Changing a minibinder against a Salisediminibacterium zinc-binding protein

Our target is a zinc-binding domain-containing protein from Salisediminibacterium, possibly just one domain of it.

Target sequence: MGSGMSLHCRVCGYHRMVMSGIGMSHYSFENCLESCVPAVRKKIRKIVKHKVHDYTFEFRCYSCQSCGEIMDKPYLYIQYDDDQTYETRFRCTKCRSRRLLPIEEEVLSALPCPSCKEITLTEVGMMLWD

Starting minibinder: DPELEIIFFIMKMIIYEVGRKSDSPEGREEIRELIEIFKLLREKEGNPIIRSYLEQAIEVLREYLD

Predicted starting complex, target first:
């Protein structure tokens, strides 16, 4: 089960939709891999010599610890070959910092507005998706 | 406006699906063309929420080009 949530700053008008969770297509590893960026797909194809034993996929919400931007990313974790693991890592969509903190969807509106830095975000929409 | 939120959620889902095409040169060119269309739409758009959603679409598509 996945969700989409819209955040709005009542002071400056910042508005962003984030996604979290998984849909029905994400019960297929290939579809999860296709949701990832090409660099991740290429990396996984290069490092996996035999097989992926297990995986976890979800859209996750992040806060950038450098610029405060709020975003979602297609997070993928795999266990492959012998005892090897791989986890996707992301950069901020705005400032390219690697300092992203995963944030639960339910507390996103408690974060400072990425634009005006005030505690003014409100949840203005919620959608469930499969 | 809940209908607008649903439309842009669906649009965001479609953009991730378009990102699947980024493995081929043809798909990458299609993504570049879509980015330019969204930029033109954003330039003409007066509604700040719709402008923000167009910017988010561009952000996601750019991730698939790098």
């Amino acid at each position: 089960m996945g969700s989409g949530m819209s955040l709005h700053c009542r002071v400056c008008g910042y508005h962003r939709m984030v996604m979290s969770g998984i849909g029905m297509s994400h019960y297929s590893f290939e579809n999860c891999l296709e949701s990832c960026v090409p660099a991740v797909r290429k990396k996984i194809r290069k490092i996996v010599k035999h097989k992926v034993h297990d995986y976890t996929f979800e859209f996750r919400c992040y806060s950038c610890q450098s610029c405060g931007e709020i975003m979602d990313k297609p997070y993928l974790y795999i266990q492959y070959d012998d005892d090897q693991t791989y986890e996707t890592r992301f950069r901020c969509t705005k400032c390219r910092s690697r300092r992203l903190l995963p944030i639960e969807e339910e507390v996103l509106s408690a974060l400072p507005c990425p634009s005006c830095k005030e505690i003014t975000l409100t949840e203005v929409g919620m959608m469930l998706w499969d | 406006d809940p209908e607008l939120e649903i439309i842009f959620f669906i649009m965001k889902m479609i953009i991730y699906e378009v990102g699947r095409k980024s493995d081929s040169p043809e798909g990458r060119e299609e993504i570049r063309e879509l980015i330019e269309i969204f930029k033109l739409l954003r330039e003409k758009e007066g509604n700040p929420i719709i402008r923000s959603y167009l910017e988010q679409a561009i952000e996601v598509l750019r991730e698939y080009l790098d």

None of these binders has been made or tested, so every structure and every effect on binding is a prediction.

1. We begin with S to I at position 52, in the binder's third helix, and the mutant is predicted to bind worse. The serine rests against the target's H15 and hydrogen bonds to its backbone. Isoleucine keeps the touch but has no hydroxyl, and the bond goes. The likely lesson is that this target strand needs a polar partner for its backbone. The starting design remains the best design so far.

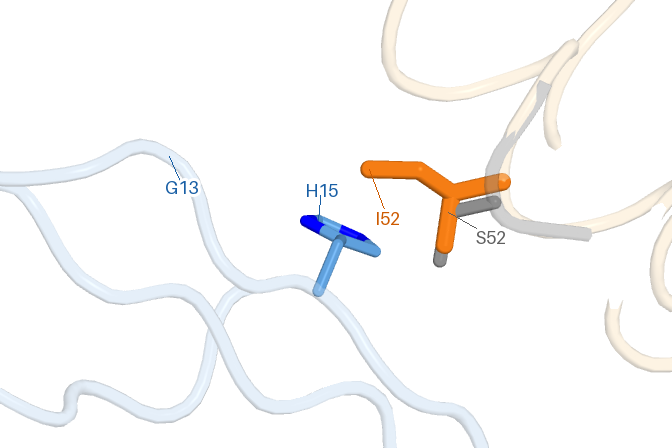
S to I at binder position 52 beside target G13 and H15, with the old side chain in gray, the new one in orange and target residues in blue. Only one of the repeated predictions is pictured each time, with dashes for its possible hydrogen bonds; the text counts only contacts that most of the models share.

2. Next comes D to E at position 23, in a binder loop, and predicted binding is about the same. Aspartate forms salt bridges with the target's R41 and R45. Glutamate keeps both and also lies along R41. These long, flexible arginines seem to accept an acid of either length, and we stay with aspartate.

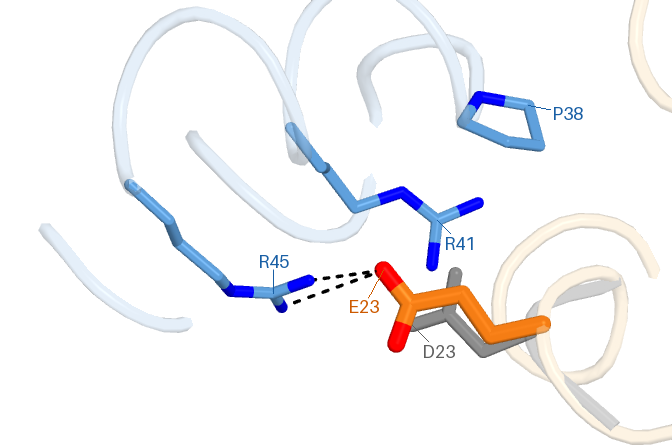
D to E at binder position 23, with target P38, R41 and R45.

3. With I to V at position 6, in the binder's first helix, the prediction hardly moves. Isoleucine only grazes the target's M127, and so does valine. Trimming a carbon from so marginal a contact apparently costs little, and the change is not kept.

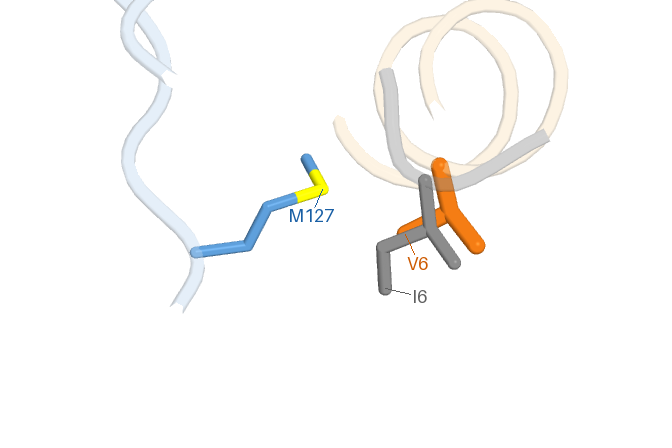
I to V at binder position 6, near target M127.

4. Next door, E to Q at position 5 is predicted to impair binding. The glutamate hydrogen bonds to the target's S6 and H15, whereas glutamine merely brushes S6, M17 and the stretch from G125 to M127. The two side chains are nearly the same size, so the charged carboxylate, a stronger hydrogen bond acceptor than an amide, is probably what matters. We keep the glutamate.

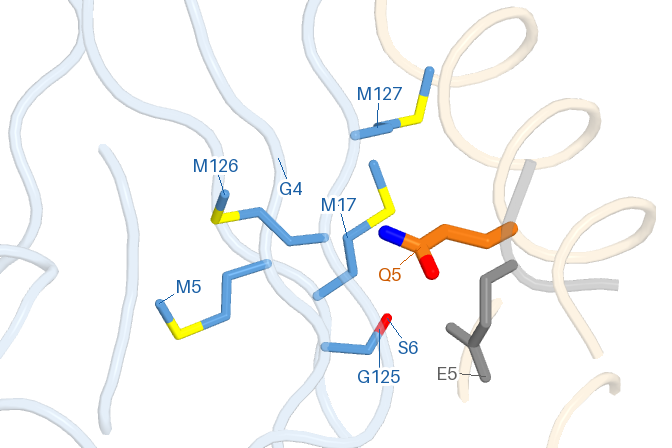
E to Q at binder position 5, with target residues including S6, M17 and M127.

5. Now take G to N at position 19, late in the first helix. This mutant comes out level in the prediction. Glycine makes only faint contact with the target's R41, while asparagine hydrogen bonds to R41 and to the target backbone at E34 and C36. However, the binder's S22 loses its contact with target P38, and the binder's Y64 lets go of target S35. The gains and losses may simply cancel, and the change is set aside.

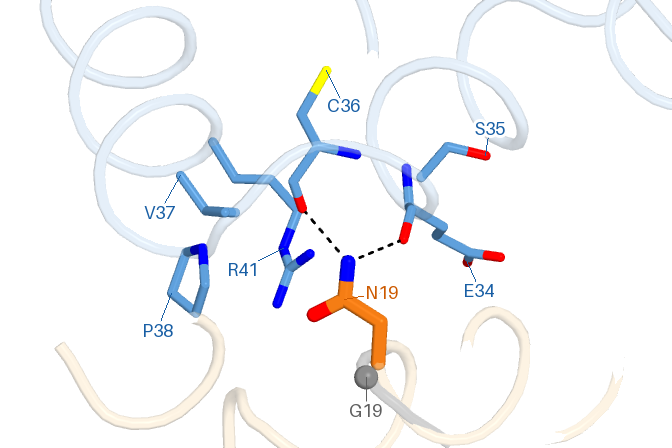
G to N at binder position 19, with target residues E34 through P38 and R41.

6. At the same site, G to A at position 19 is predicted to boost binding. The binder's backbone now hydrogen bonds to the target's R41 from both A19 and R20, and the binder's D23 settles against that arginine. The methyl group has no target contact of its own. Alanine favors a helix more than glycine or asparagine does, so it plausibly steadies this turn and presents the backbone to R41 without disturbing its neighbors. This becomes the best design so far, and we carry A19 forward.

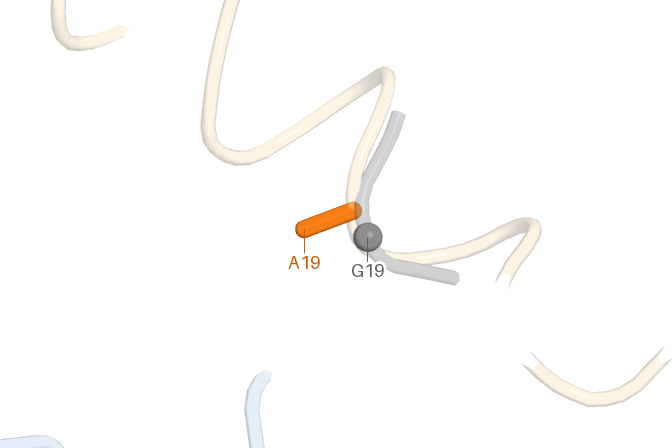
G to A at binder position 19, with no target residue close enough to be drawn.

7. Back in the third helix, Y to L at position 53 comes out behind in the prediction. The tyrosine hydrogen bonds to the target's S6 and H15 and lies against H15 and M17. Leucine touches H15 and R16, but it is shorter and cannot hydrogen bond through its side chain. The binder's R20 also loses its backbone bond to target R41. We cannot separate the ring from the hydroxyl here, but a simple hydrophobic side chain seems a poor substitute. Tyrosine stays.

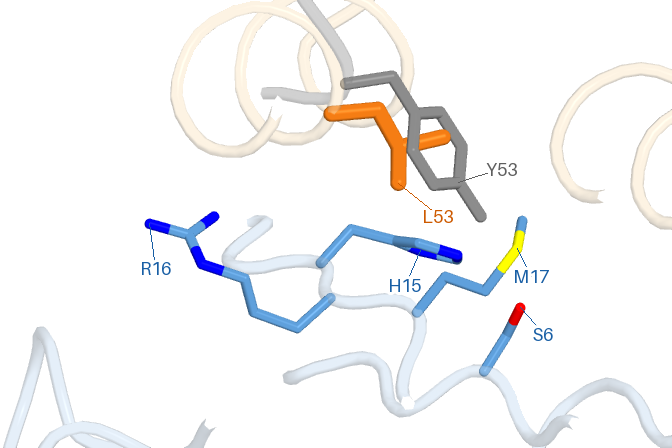
Y to L at binder position 53, with target S6, H15, R16 and M17.

8. Near the end of that helix, Y to I at position 64 is predicted to diminish binding sharply. Tyrosine spreads across the target's S35, C36, V37 and P38 and hydrogen bonds to the backbone of S35. Isoleucine scarcely reaches V37 and P38. Close by, the binder's R20 and D23 loosen their hold on target R41, and a new salt bridge from binder D66 to target R96 does not compensate. A short, branched side chain probably cannot cover this patch, so we drop the change.

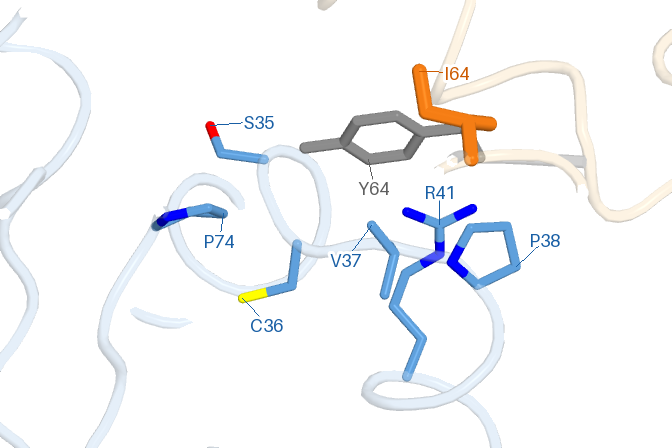
Y to I at binder position 64, with target residues including S35 through P38.

9. What about Y to F at position 64? Predicted binding is essentially unchanged from the best design so far. Phenylalanine gives up the hydrogen bond to the target's S35 but still covers S35 through P38. The same contacts with target R41 lapse as with isoleucine, as does the bond from binder Y16 to target D72. Taken together, the two mutants suggest that the aromatic ring does the work and its hydroxyl is dispensable. With nothing gained overall, we retain tyrosine.

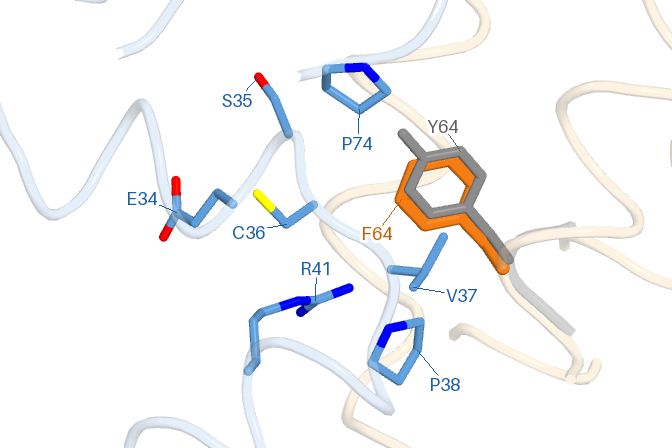
Y to F at binder position 64, with target residues including S35 through P38.

10. In the first helix, F to Y at position 8 gives a mutant that is predicted to bind worse. Phenylalanine only skims the target's M17, and tyrosine makes fuller contact with it, so the contacts do not explain the result. Placing a hydroxyl in greasy surroundings might carry a cost, but that is a guess. We leave F8 as it is.

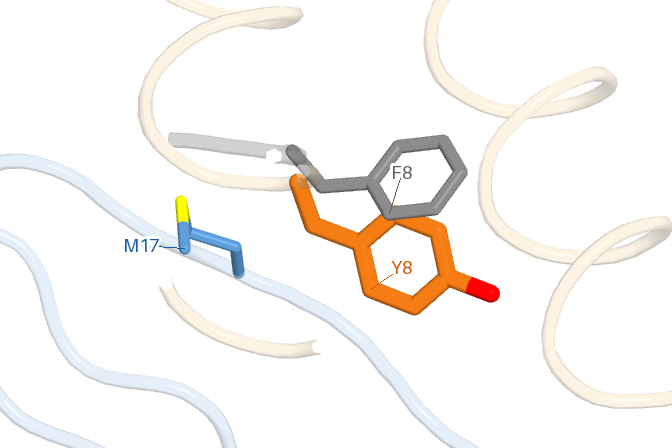
F to Y at binder position 8, beside target M17.

11. The reverse swap, Y to F at position 16 of the same helix, is predicted to diminish binding. Either ring sits against the target's M19 and F59, but only tyrosine can hydrogen bond to target D72. The backbone bond from binder R20 to target R41 goes too. The hydroxyl seems useful here, though some caution is due, because both bonds also lapse in mutant 9 at no predicted cost. Y16 is retained.

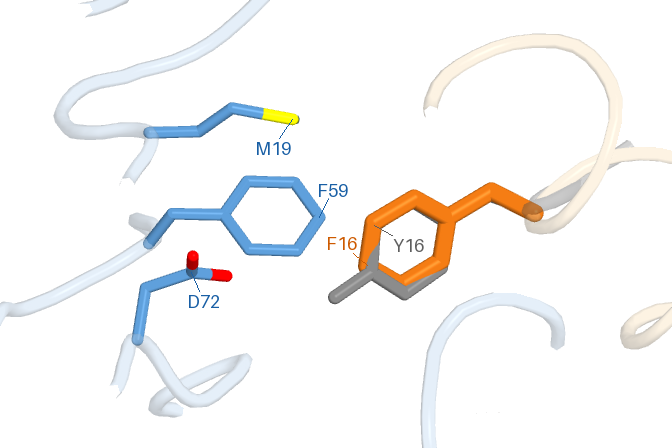
Y to F at binder position 16, with target M19, F59 and D72.

12. In the loop after the first helix, S to A at position 22 comes out ahead in the prediction. Serine touches the target's P38 and hydrogen bonds to R41, and alanine keeps only the contact with P38. Elsewhere, binder R20 gains a hydrogen bond to target N31, and binder E63 and D66 form salt bridges with target R96, while binder Y53 leaves target M17. Perhaps a methyl group suits the nonpolar proline ring, and R41 has partners enough without the serine. The design with A19 and A22 is now the best design so far.

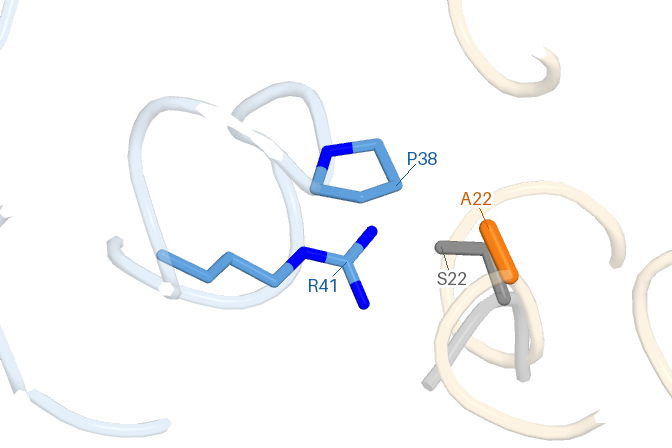
S to A at binder position 22, with target P38 and R41.

13. We return to the first helix with E to N at position 5, which is predicted to impair binding. Asparagine still hydrogen bonds to the target's S6 and adds a bond to the backbone of V124, but it loses the glutamate's bond to H15. Both amides tried here lose that bond and fall behind, which points to a preference for a carboxylate that reaches S6 and H15 together. E5 stays.

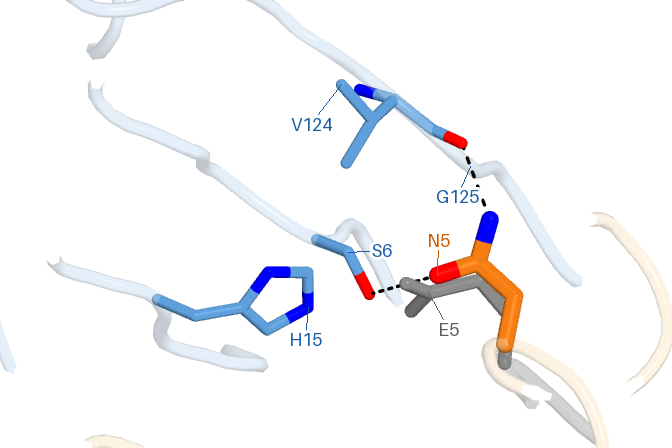
E to N at binder position 5, with target S6, H15, V124 and G125.

14. Here is S to I at position 52 again, now with both alanines present, and the mutant is predicted to bind far worse. In this background the serine touches the target's Y14 and H15 and hydrogen bonds to R16 as well as to the H15 backbone. Isoleucine retains only the nonpolar contact with H15, and the binder's E5 also loses its bonds to target S6 and H15. The penalty is probably larger this time because there is a richer network to break. We keep the serine.

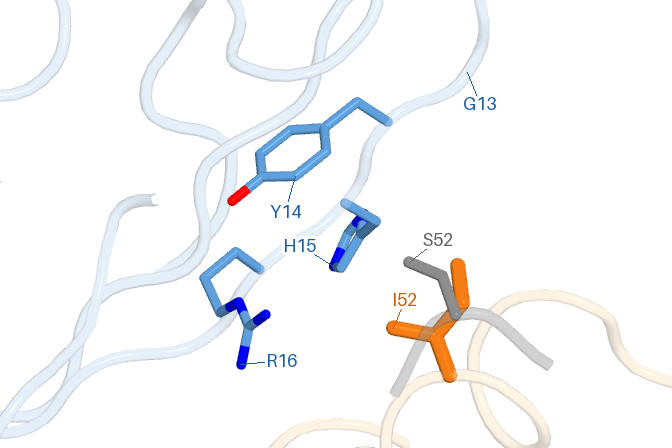
S to I at binder position 52, with target G13, Y14, H15 and R16.

15. Early in the third helix, P to R at position 48 makes no real difference to predicted binding. Proline is just within reach of the target's G13, while arginine lies against C12 and G13 and hydrogen bonds to the backbone of V11. Pinning down a flexible side chain at the rim may cost about as much as those contacts return. The change is not adopted.

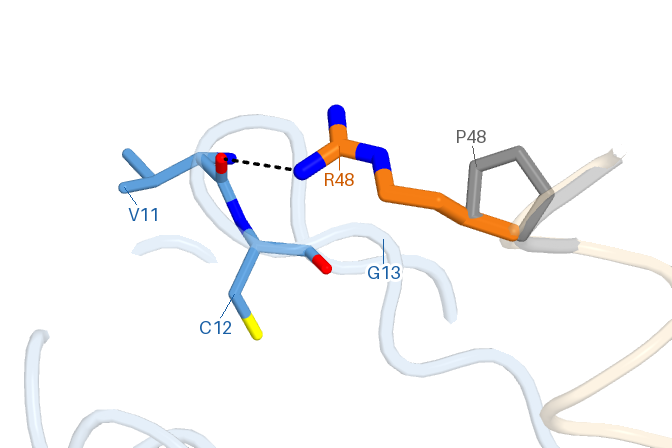
P to R at binder position 48, with target V11, C12 and G13.

16. For G to K at position 46, in the binder loop before that helix, the prediction is also a tie. Neither residue makes lasting contact with the target, so the added charge presumably faces solvent. We stay with glycine.

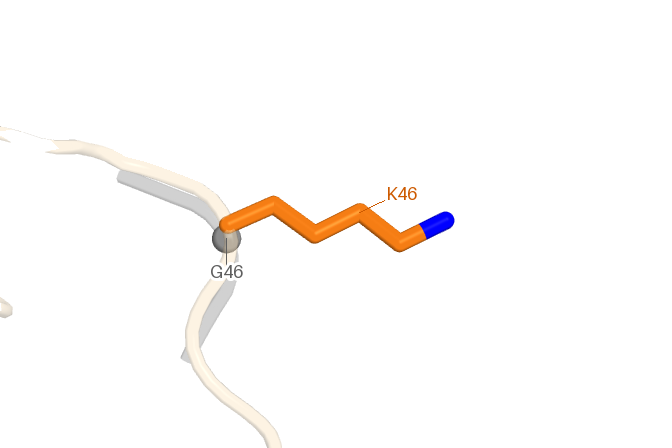
G to K at binder position 46, where no target residue is near enough to show.

17. With R to N at position 62, in the third helix, predicted binding holds steady. Neither side chain engages the target consistently. The salt bridge from binder D66 to target R96 disappears, which suggests that this bridge contributes little. The change is not carried forward.

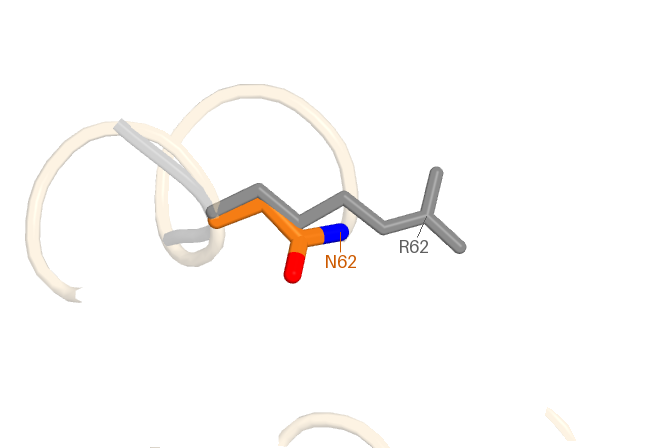
R to N at binder position 62, with no target residue within drawing range.

The best design overall is mutant 12, which combines G to A at position 19 with S to A at position 22. It is predicted to bind far better than the starting design, and its interface is modelled with confidence.

Final minibinder: DPELEIIFFIMKMIIYEVARKADSPEGREEIRELIEIFKLLREKEGNPIIRSYLEQAIEVLREYLD

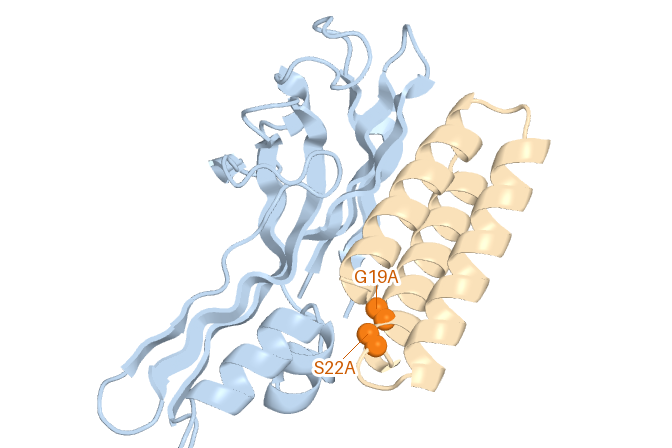
The whole final complex, with the target in pale blue, the binder in pale orange and the side chains that differ from the start as orange spheres.

So what does this target want? Along its strands at S6, H15 and R16, the predictions favor precise polar partners: glutamate at binder position 5 and serine at 52. They also favor tyrosine over leucine at 53, although it has no steady target contact in the final model. Over the target's M19 and F59, they favor tyrosine at 16, with its hydroxyl reaching D72. The binder's F9, K12, R20, Q56 and E63 also carry the modelled interface, but their preferences are untested.

Around the target's P38 and R41, the predictions favor an aromatic ring at binder position 64, small alanines at 19 and 22, and an acid of either length at 23, facing R41 and R45. They argue against amides at 5, isoleucine at 52 or 64, adding a hydroxyl at 8 and removing the one at 16. Binder positions 6, 46, 48 and 62 tolerate the changes tried, with no predicted gain.